# Reading a minibinder interface on an alpha-L-arabinofuranosidase

The target was a gammaproteobacterial alpha-L-arabinofuranosidase, possibly a single domain of it: MPPLVHDVNCHLFFSRDDGVLYKSKTSRENFPNFVGYEVVMEDHRGNGNSFLFEAANVYKVDGTDQYLLLVEAYNSEEGAYGPRYFRSWTATDLDGPWTPLADTEQNPFAGNANVDWVEGKWADGISHGEMIRSGYDEYLTIDPCNLQFVFQGDSGPSLNGGYGGEPYKLGVLTLK

The starting design was a 63-residue minibinder: MRFSDFEARPTEEDPAELTLAGFPGFSEEEVERLRRSNIRFIYRQLGLPEDSDDRISLQWIFS

Backbone model:
Amino acid sequence: MPPLVHDVNCHLFFSRDDGVLYKSKTSRENFPNFVGYEVVMEDHRGNGNSFLFEAANVYKVDGTDQYLLLVEAYNSEEGAYGPRYFRSWTATDLDGPWTPLADTEQNPFAGNANVDWVEGKWADGISHGEMIRSGYDEYLTIDPCNLQFVFQGDSGPSLNGGYGGEPYKLGVLTLK
Amino acid sequence: MRFSDFEARPTEEDPAELTLAGFPGFSEEEVERLRRSNIRFIYRQLGLPEDSDDRISLQWIFS
């Protein structure tokens, strides 16, 4: 018999353009009202290190005891912004600790290093991404054997002269 | 846990229909209202003006 609900909380993960991922937490009874927040992680280093950016997503990984945390990032060099990609971490508890899984531009969750643009490249990077859930639940369950990740491309200057002239085009990533 | 590399293909589908914006027990309209309310909460917590141009990405997940 699975345990009855012992930890009936809602975690609000949120981010903005400041290199920091935040969260707040409330009980199911008090949802959607939150009080206070904490920093989950931050990275603003640049120069071969990433800068955490807007999109952040957390999911329950079906068939496991793990959560997957995805955060959009870019690498900054001498005032220039690199193409967007997603970093990843796992944890067995939404309060952490979060363990890096694929969290560099060279070994990303999703980015130019590991994405095959099978119909031609139409964006500089992977931006504004969200997983298609395997079901319709409040744990945001995903199927680790059949990931589908909806994204729109990095909106930098290359989008204006890219594939077929579109400034951006939505795409879906699927596991090879 | 490790994942393989990805293939990328363009899609014509509406992102809202692909990623589902709602939760069980809430209409899409209710979810949108709650999101706006929580964005205002976030602005207050971070000391940002309510007319800030910053985009907030947020997500609720129960455990």

The site consisted mostly of target strands and loops. The binder's first strand paired with the target's backbone around Asp116 and Thr174, and its second strand ran along target Asn9 to Ser15. Its first helix lay near target Glu130, and its second faced target Phe14, Phe34 and Tyr37. All structures and binding changes here were predicted by computer, not observed in experiments.

## 1. L18V

Binder Leu18, in the first helix, packed against target Ile132 and Val150. With valine, computed binding went up, making this candidate the best design so far. Val18 touched target Glu130 and Ile132, while binder Glu13 and Pro15 took over the contact with Val150. The shorter side chain may have let this segment settle more snugly.

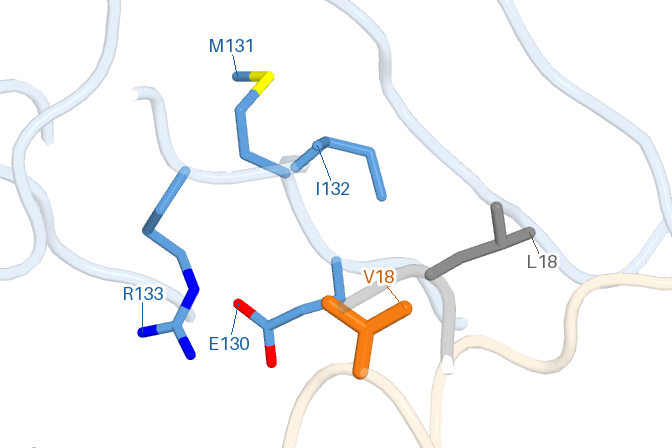
L18V beside target Glu130 and Ile132, with the old side chain in gray, the new one in orange and target residues in blue. Throughout, dashed lines are the polar contacts of just the one model drawn; some don't hold up in repeat predictions, and the text doesn't count them.

## 2. A8M

Binder Ala8, in the first strand, made backbone hydrogen bonds with target Asp116 and Val118 and touched Trp117 and Phe151. Computed binding fell sharply with methionine, which was rejected. Met8 paired with target Leu170 instead and touched Val172, suggesting that a long side chain did not fit and displaced the strand.

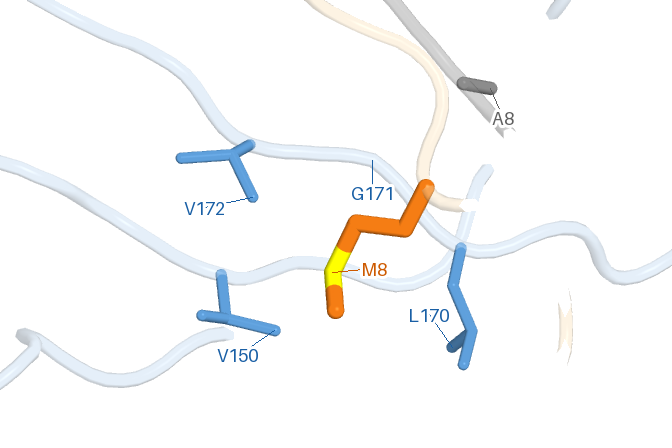
A8M near target Leu170 and Val172, with the old binder laid onto the new pose.

## 3. E7K and L46A

Binder Glu7, in the first strand, lay against target Val118 and Lys176, near the like-charged Asp116. Leu46, in the second helix, nestled among target Phe14, Tyr22 and Tyr37. The pair was computed to be strongly unfavorable and was dropped. Lys7 kept the packing and escaped the repulsion from Asp116, but Ala46 made no lasting contact. Losing the aromatic patch was the likelier cause, though this candidate could not separate the mutations.

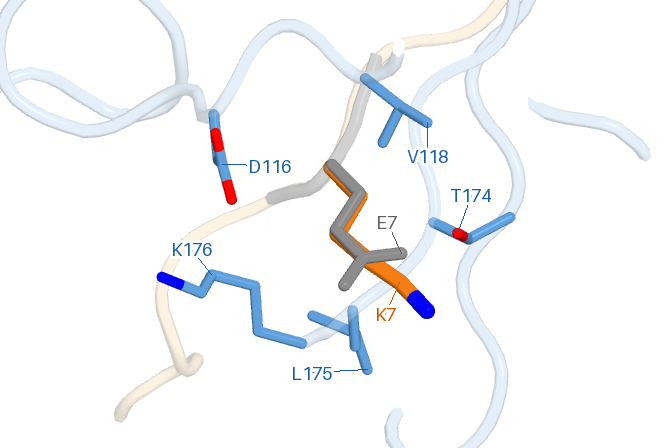
E7K beside target Asp116, Val118 and Lys176.

## 4. S57E and F62Q

In the binder's second strand, Ser57 hydrogen-bonded to the backbone of target Ser15 and Ala56, and Phe62 packed against target Cys10, Arg28, Phe31, Glu138 and Tyr139. Computed binding went far down, so neither mutation was kept. Glu57 bonded to target His128 but lost its strand pairing and approached the negative Glu54. Gln62 bonded to target Tyr139 but left Cys10, Arg28 and Phe31. The new hydrogen bonds apparently could not repay these losses.

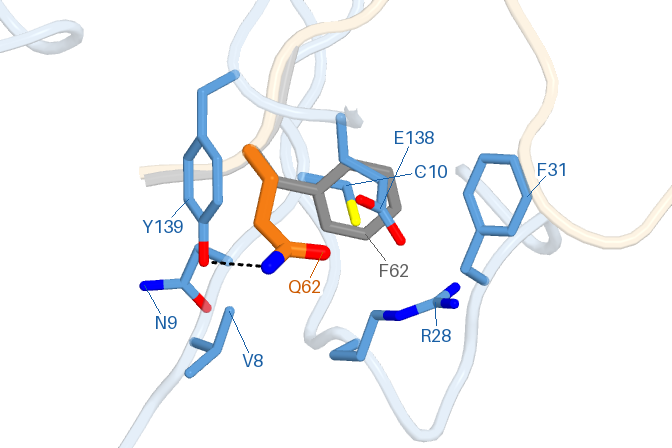
F62Q among target Cys10, Arg28, Phe31 and Tyr139.

## 5. F41Y and I42L

On the binder's second helix, Phe41 touched target Leu12, Phe34 and Val35, and Ile42 touched target Phe14. Together the mutations lowered computed binding and were discarded. Tyr41 hydrogen-bonded to the target backbone but gave up Leu12 and Val35. Leu42 added Leu12, while binder Leu46 lost Phe14. The rearranged hydrophobic face may have fitted less well.

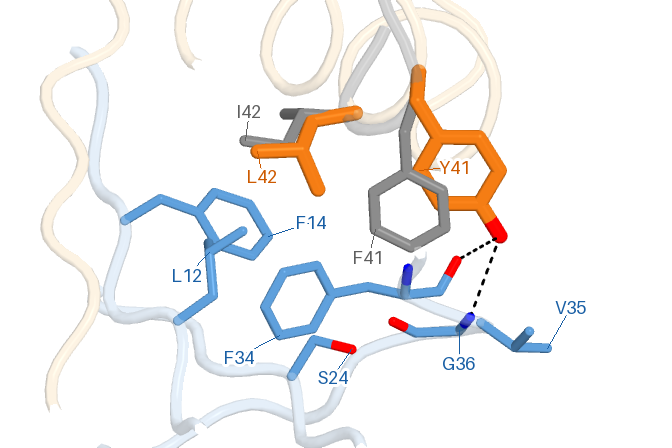
F41Y and I42L near target Leu12, Phe14 and Phe34.

## 6. F3L and P24L

Binder Phe3, in the N-terminal tail, sat among target Leu68, Leu101, Phe109, Pro144 and Leu147. Pro24, in the loop after the first helix, rested on target Tyr136 and Asp137. A large drop in computed binding ruled this candidate out. Leu3 found no stable partner, and Leu24 only grazed target Arg28 and Glu138. Lost packing or a loop freed from proline's constraint could have been responsible.

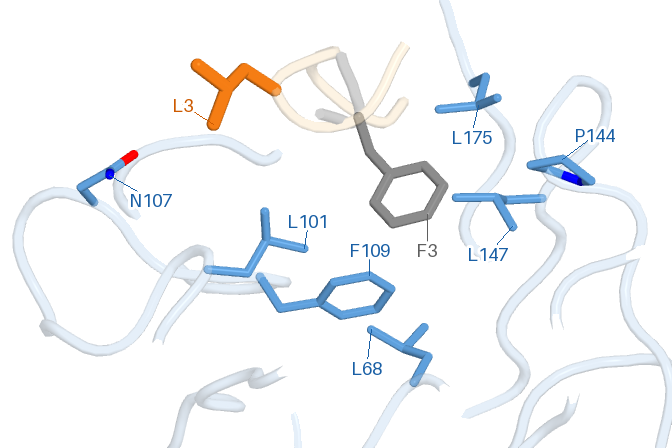
F3L near target Leu68, Leu101 and Phe109.

## 7. A8L and L58F

Binder Ala8 faced target Trp117 and Phe151, while Leu58, in the second strand, touched target Leu12. These mutations were computed to be very unfavorable and were not retained. No reliable binding pose emerged, so new contacts could not be read. Crowding at position 8 would agree with A8M, but Phe58 may also have contributed.

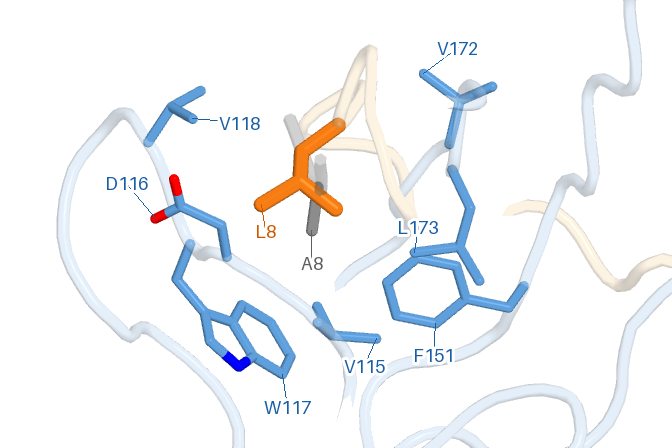
A8L near target Trp117 and Phe151, with the variant laid onto the earlier design's pose.

## 8. N38F

Binder Asn38, in the second helix, hydrogen-bonded to the backbone of target Pro32 and touched Phe34. Phenylalanine left computed binding about level, and asparagine stayed. The ring packed against target Leu12, Phe31, Pro32 and Phe34, perhaps just offsetting the lost bond and the contacts that other binder residues surrendered.

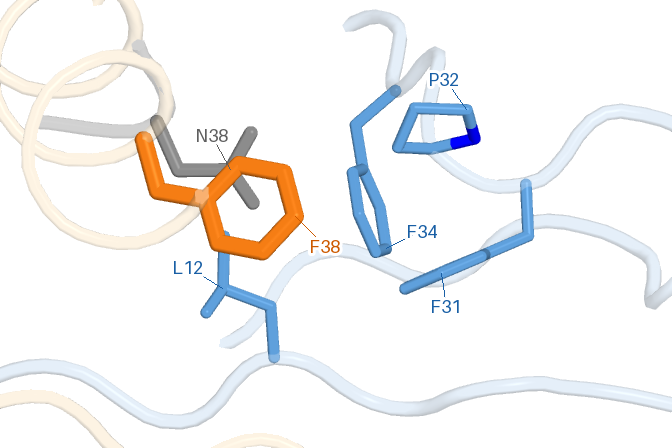
N38F among target Leu12, Phe31, Pro32 and Phe34.

## 9. L46Y and L48W

Binder Leu46 occupied the target's aromatic patch, and Leu48, in the following loop, leaned on target Arg16. Computed binding dropped steeply, and both leucines remained. Neither new ring held a contact with the target, so the extra bulk probably prevented this end of the helix from seating.

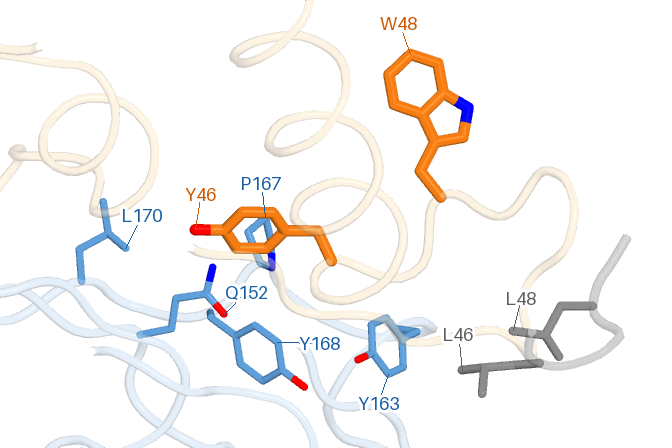
L46Y and L48W with target Gln152, Tyr163 and Tyr168, the old binder laid onto the new pose.

## 10. T19S

Binder Thr19, in the first helix, hydrogen-bonded to target Glu130. Computed binding hardly moved with serine, which was not adopted. Ser19 touched Glu130 without the bond, suggesting that the bond contributed little.

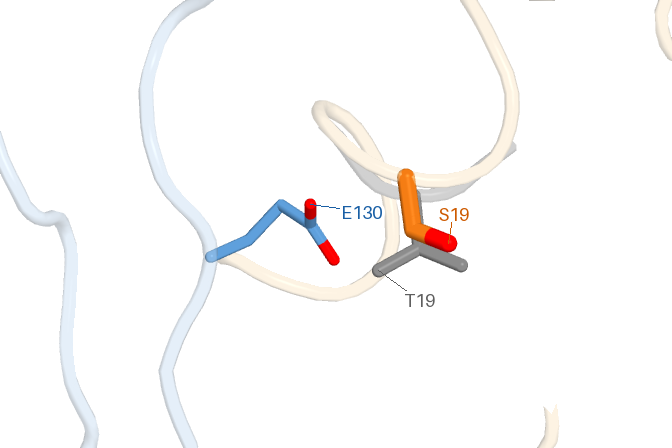
T19S beside target Glu130.

## 11. A21R and Q45E

Binder Ala21, in the first helix, only brushed target Tyr136, and Gln45, in the second, packed against target Tyr37. The pair was computed to be favorable and joined L18V in the best design so far. Arg21 and Glu45 kept the same partners, and binder Ser4 regained a hydrogen bond to the backbone of target Lys176. That bond also appeared in unfavorable candidates, so the contacts did not explain the gain.

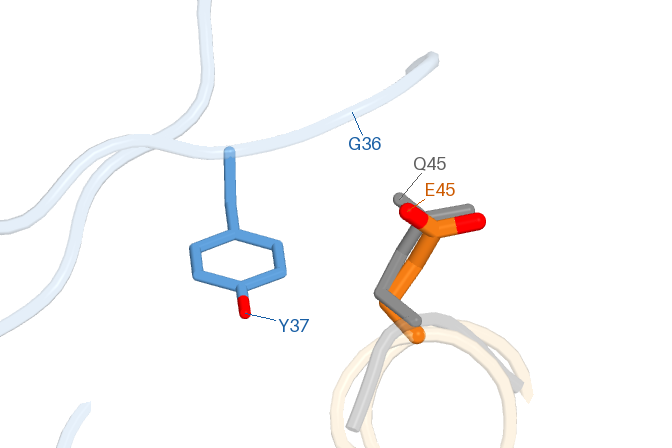
Q45E beside target Gly36 and Tyr37.

## 12. L58R

Binder Leu58 rested on target Leu12 from the second strand. Computed binding went down with arginine, so leucine was retained. Arg58 touched target Phe14 instead, and its charge was probably ill suited to this nonpolar surface.

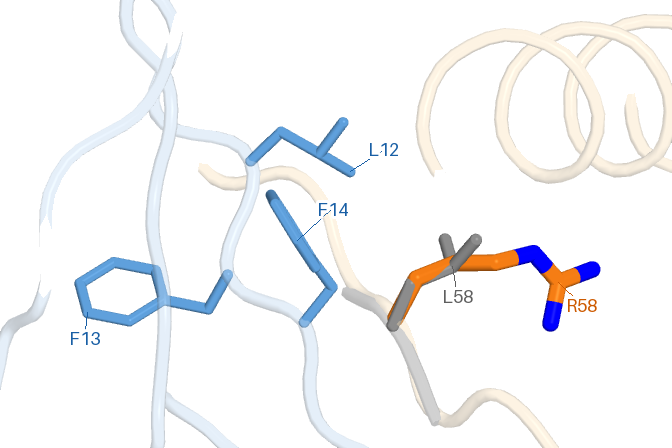
L58R near target Leu12 and Phe14.

## 13. F3Y

Binder Phe3 filled the hydrophobic pocket around target Leu68 and Phe109. Tyrosine was computed to be roughly neutral and was not carried forward. Yet Tyr3 lost the pocket contacts and merely skimmed target Leu175. The pocket therefore seemed dispensable, which cautioned against blaming candidate 6 on F3L alone.

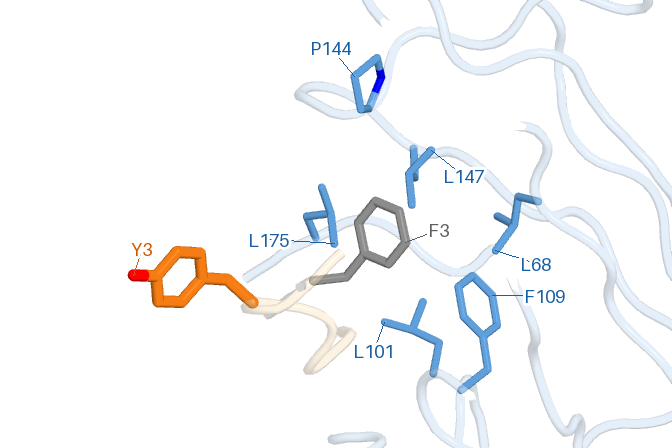
F3Y near target Leu68, Phe109 and Leu175.

## 14. P15E and P24A

Binder Pro15, at the start of the first helix, packed against target His128, Gly129 and Val150 to Gln152. Pro24 lay along target Tyr136 to Glu138. Replacing both was computed to be unfavorable, and the prolines stayed. Glu15 retained only Val150, while Ala24 touched Glu138 and made a backbone bond with Tyr136. Reduced packing or rigidity at either position could account for the decline.

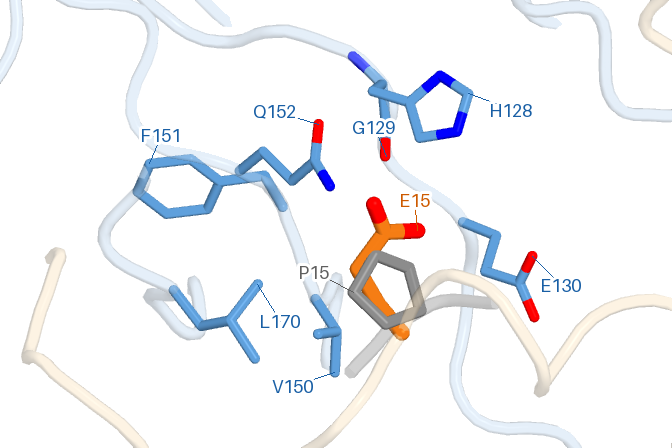
P15E near target His128, Val150 and Gln152.

## 15. L46S

Binder Leu46 packed against target Phe14, Tyr22 and Tyr37. With serine as the only mutation, computed binding went down heavily, and the candidate was set aside. Ser46 left the aromatic patch and hydrogen-bonded to target Arg16, which lost its salt bridge with binder Asp54. Together with the alanine and tyrosine candidates, this suggested that the patch needed a nonpolar side chain of about leucine's size.

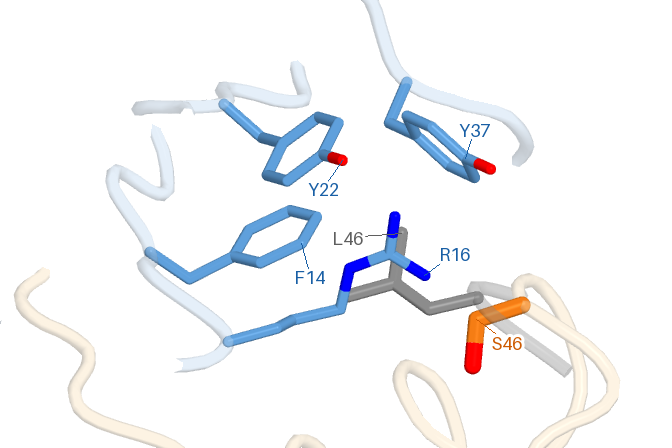
L46S near target Phe14, Arg16, Tyr22 and Tyr37.

## 16. T19V

Binder Thr19 both touched and hydrogen-bonded to target Glu130. Valine made no appreciable difference to computed binding, so threonine stayed. Val19 kept the packing without a hydroxyl, and binder Asp14 gained a bond to target Gln152. As with serine, the bond to Glu130 appeared optional.

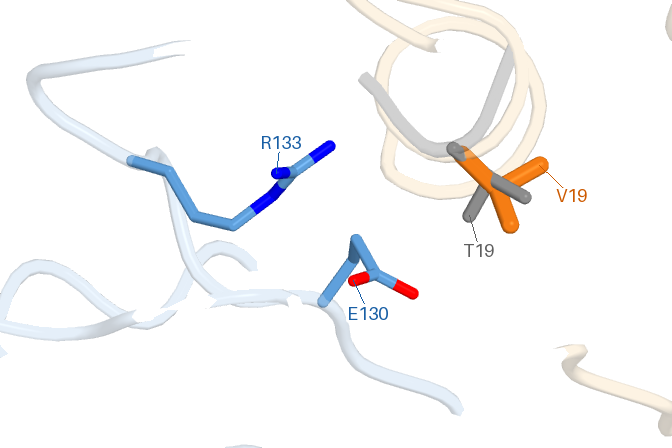
T19V near target Glu130 and Arg133.

## What the predictions favored

The best design overall was candidate 11, which carried L18V, A21R and Q45E and had a confidently predicted interface and higher computed binding than the start: MRFSDFEARPTEEDPAEVTLRGFPGFSEEEVERLRRSNIRFIYRELGLPEDSDDRISLQWIFS

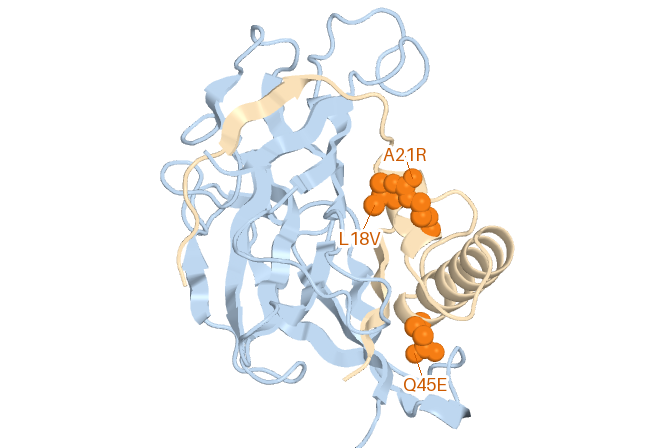
The final complex, with the target in pale blue, the binder in pale orange and the side chains that differ from the start as orange spheres.

The predictions favored a binder that paired both strands with the target's backbone and covered the nonpolar surface beside them. The clearest preferences were a small side chain at binder position 8, facing target Trp117 and Phe151, and leucine at 46, against target Phe14, Tyr22 and Tyr37. Leucine was preferred to arginine at 58, and valine to leucine at 18. Arg21 and Glu45 were supported only as a pair.

Evidence from double mutations more tentatively favored keeping binder Pro15, Pro24, Phe41, Ile42, Leu48, Ser57 and Phe62. Positions 19 and 38 tolerated the substitutions tried, and position 3 accepted tyrosine. The changes to avoid were bulk at position 8, charge at 58, and trading the hydrophobic packing at 46 for a hydrogen bond.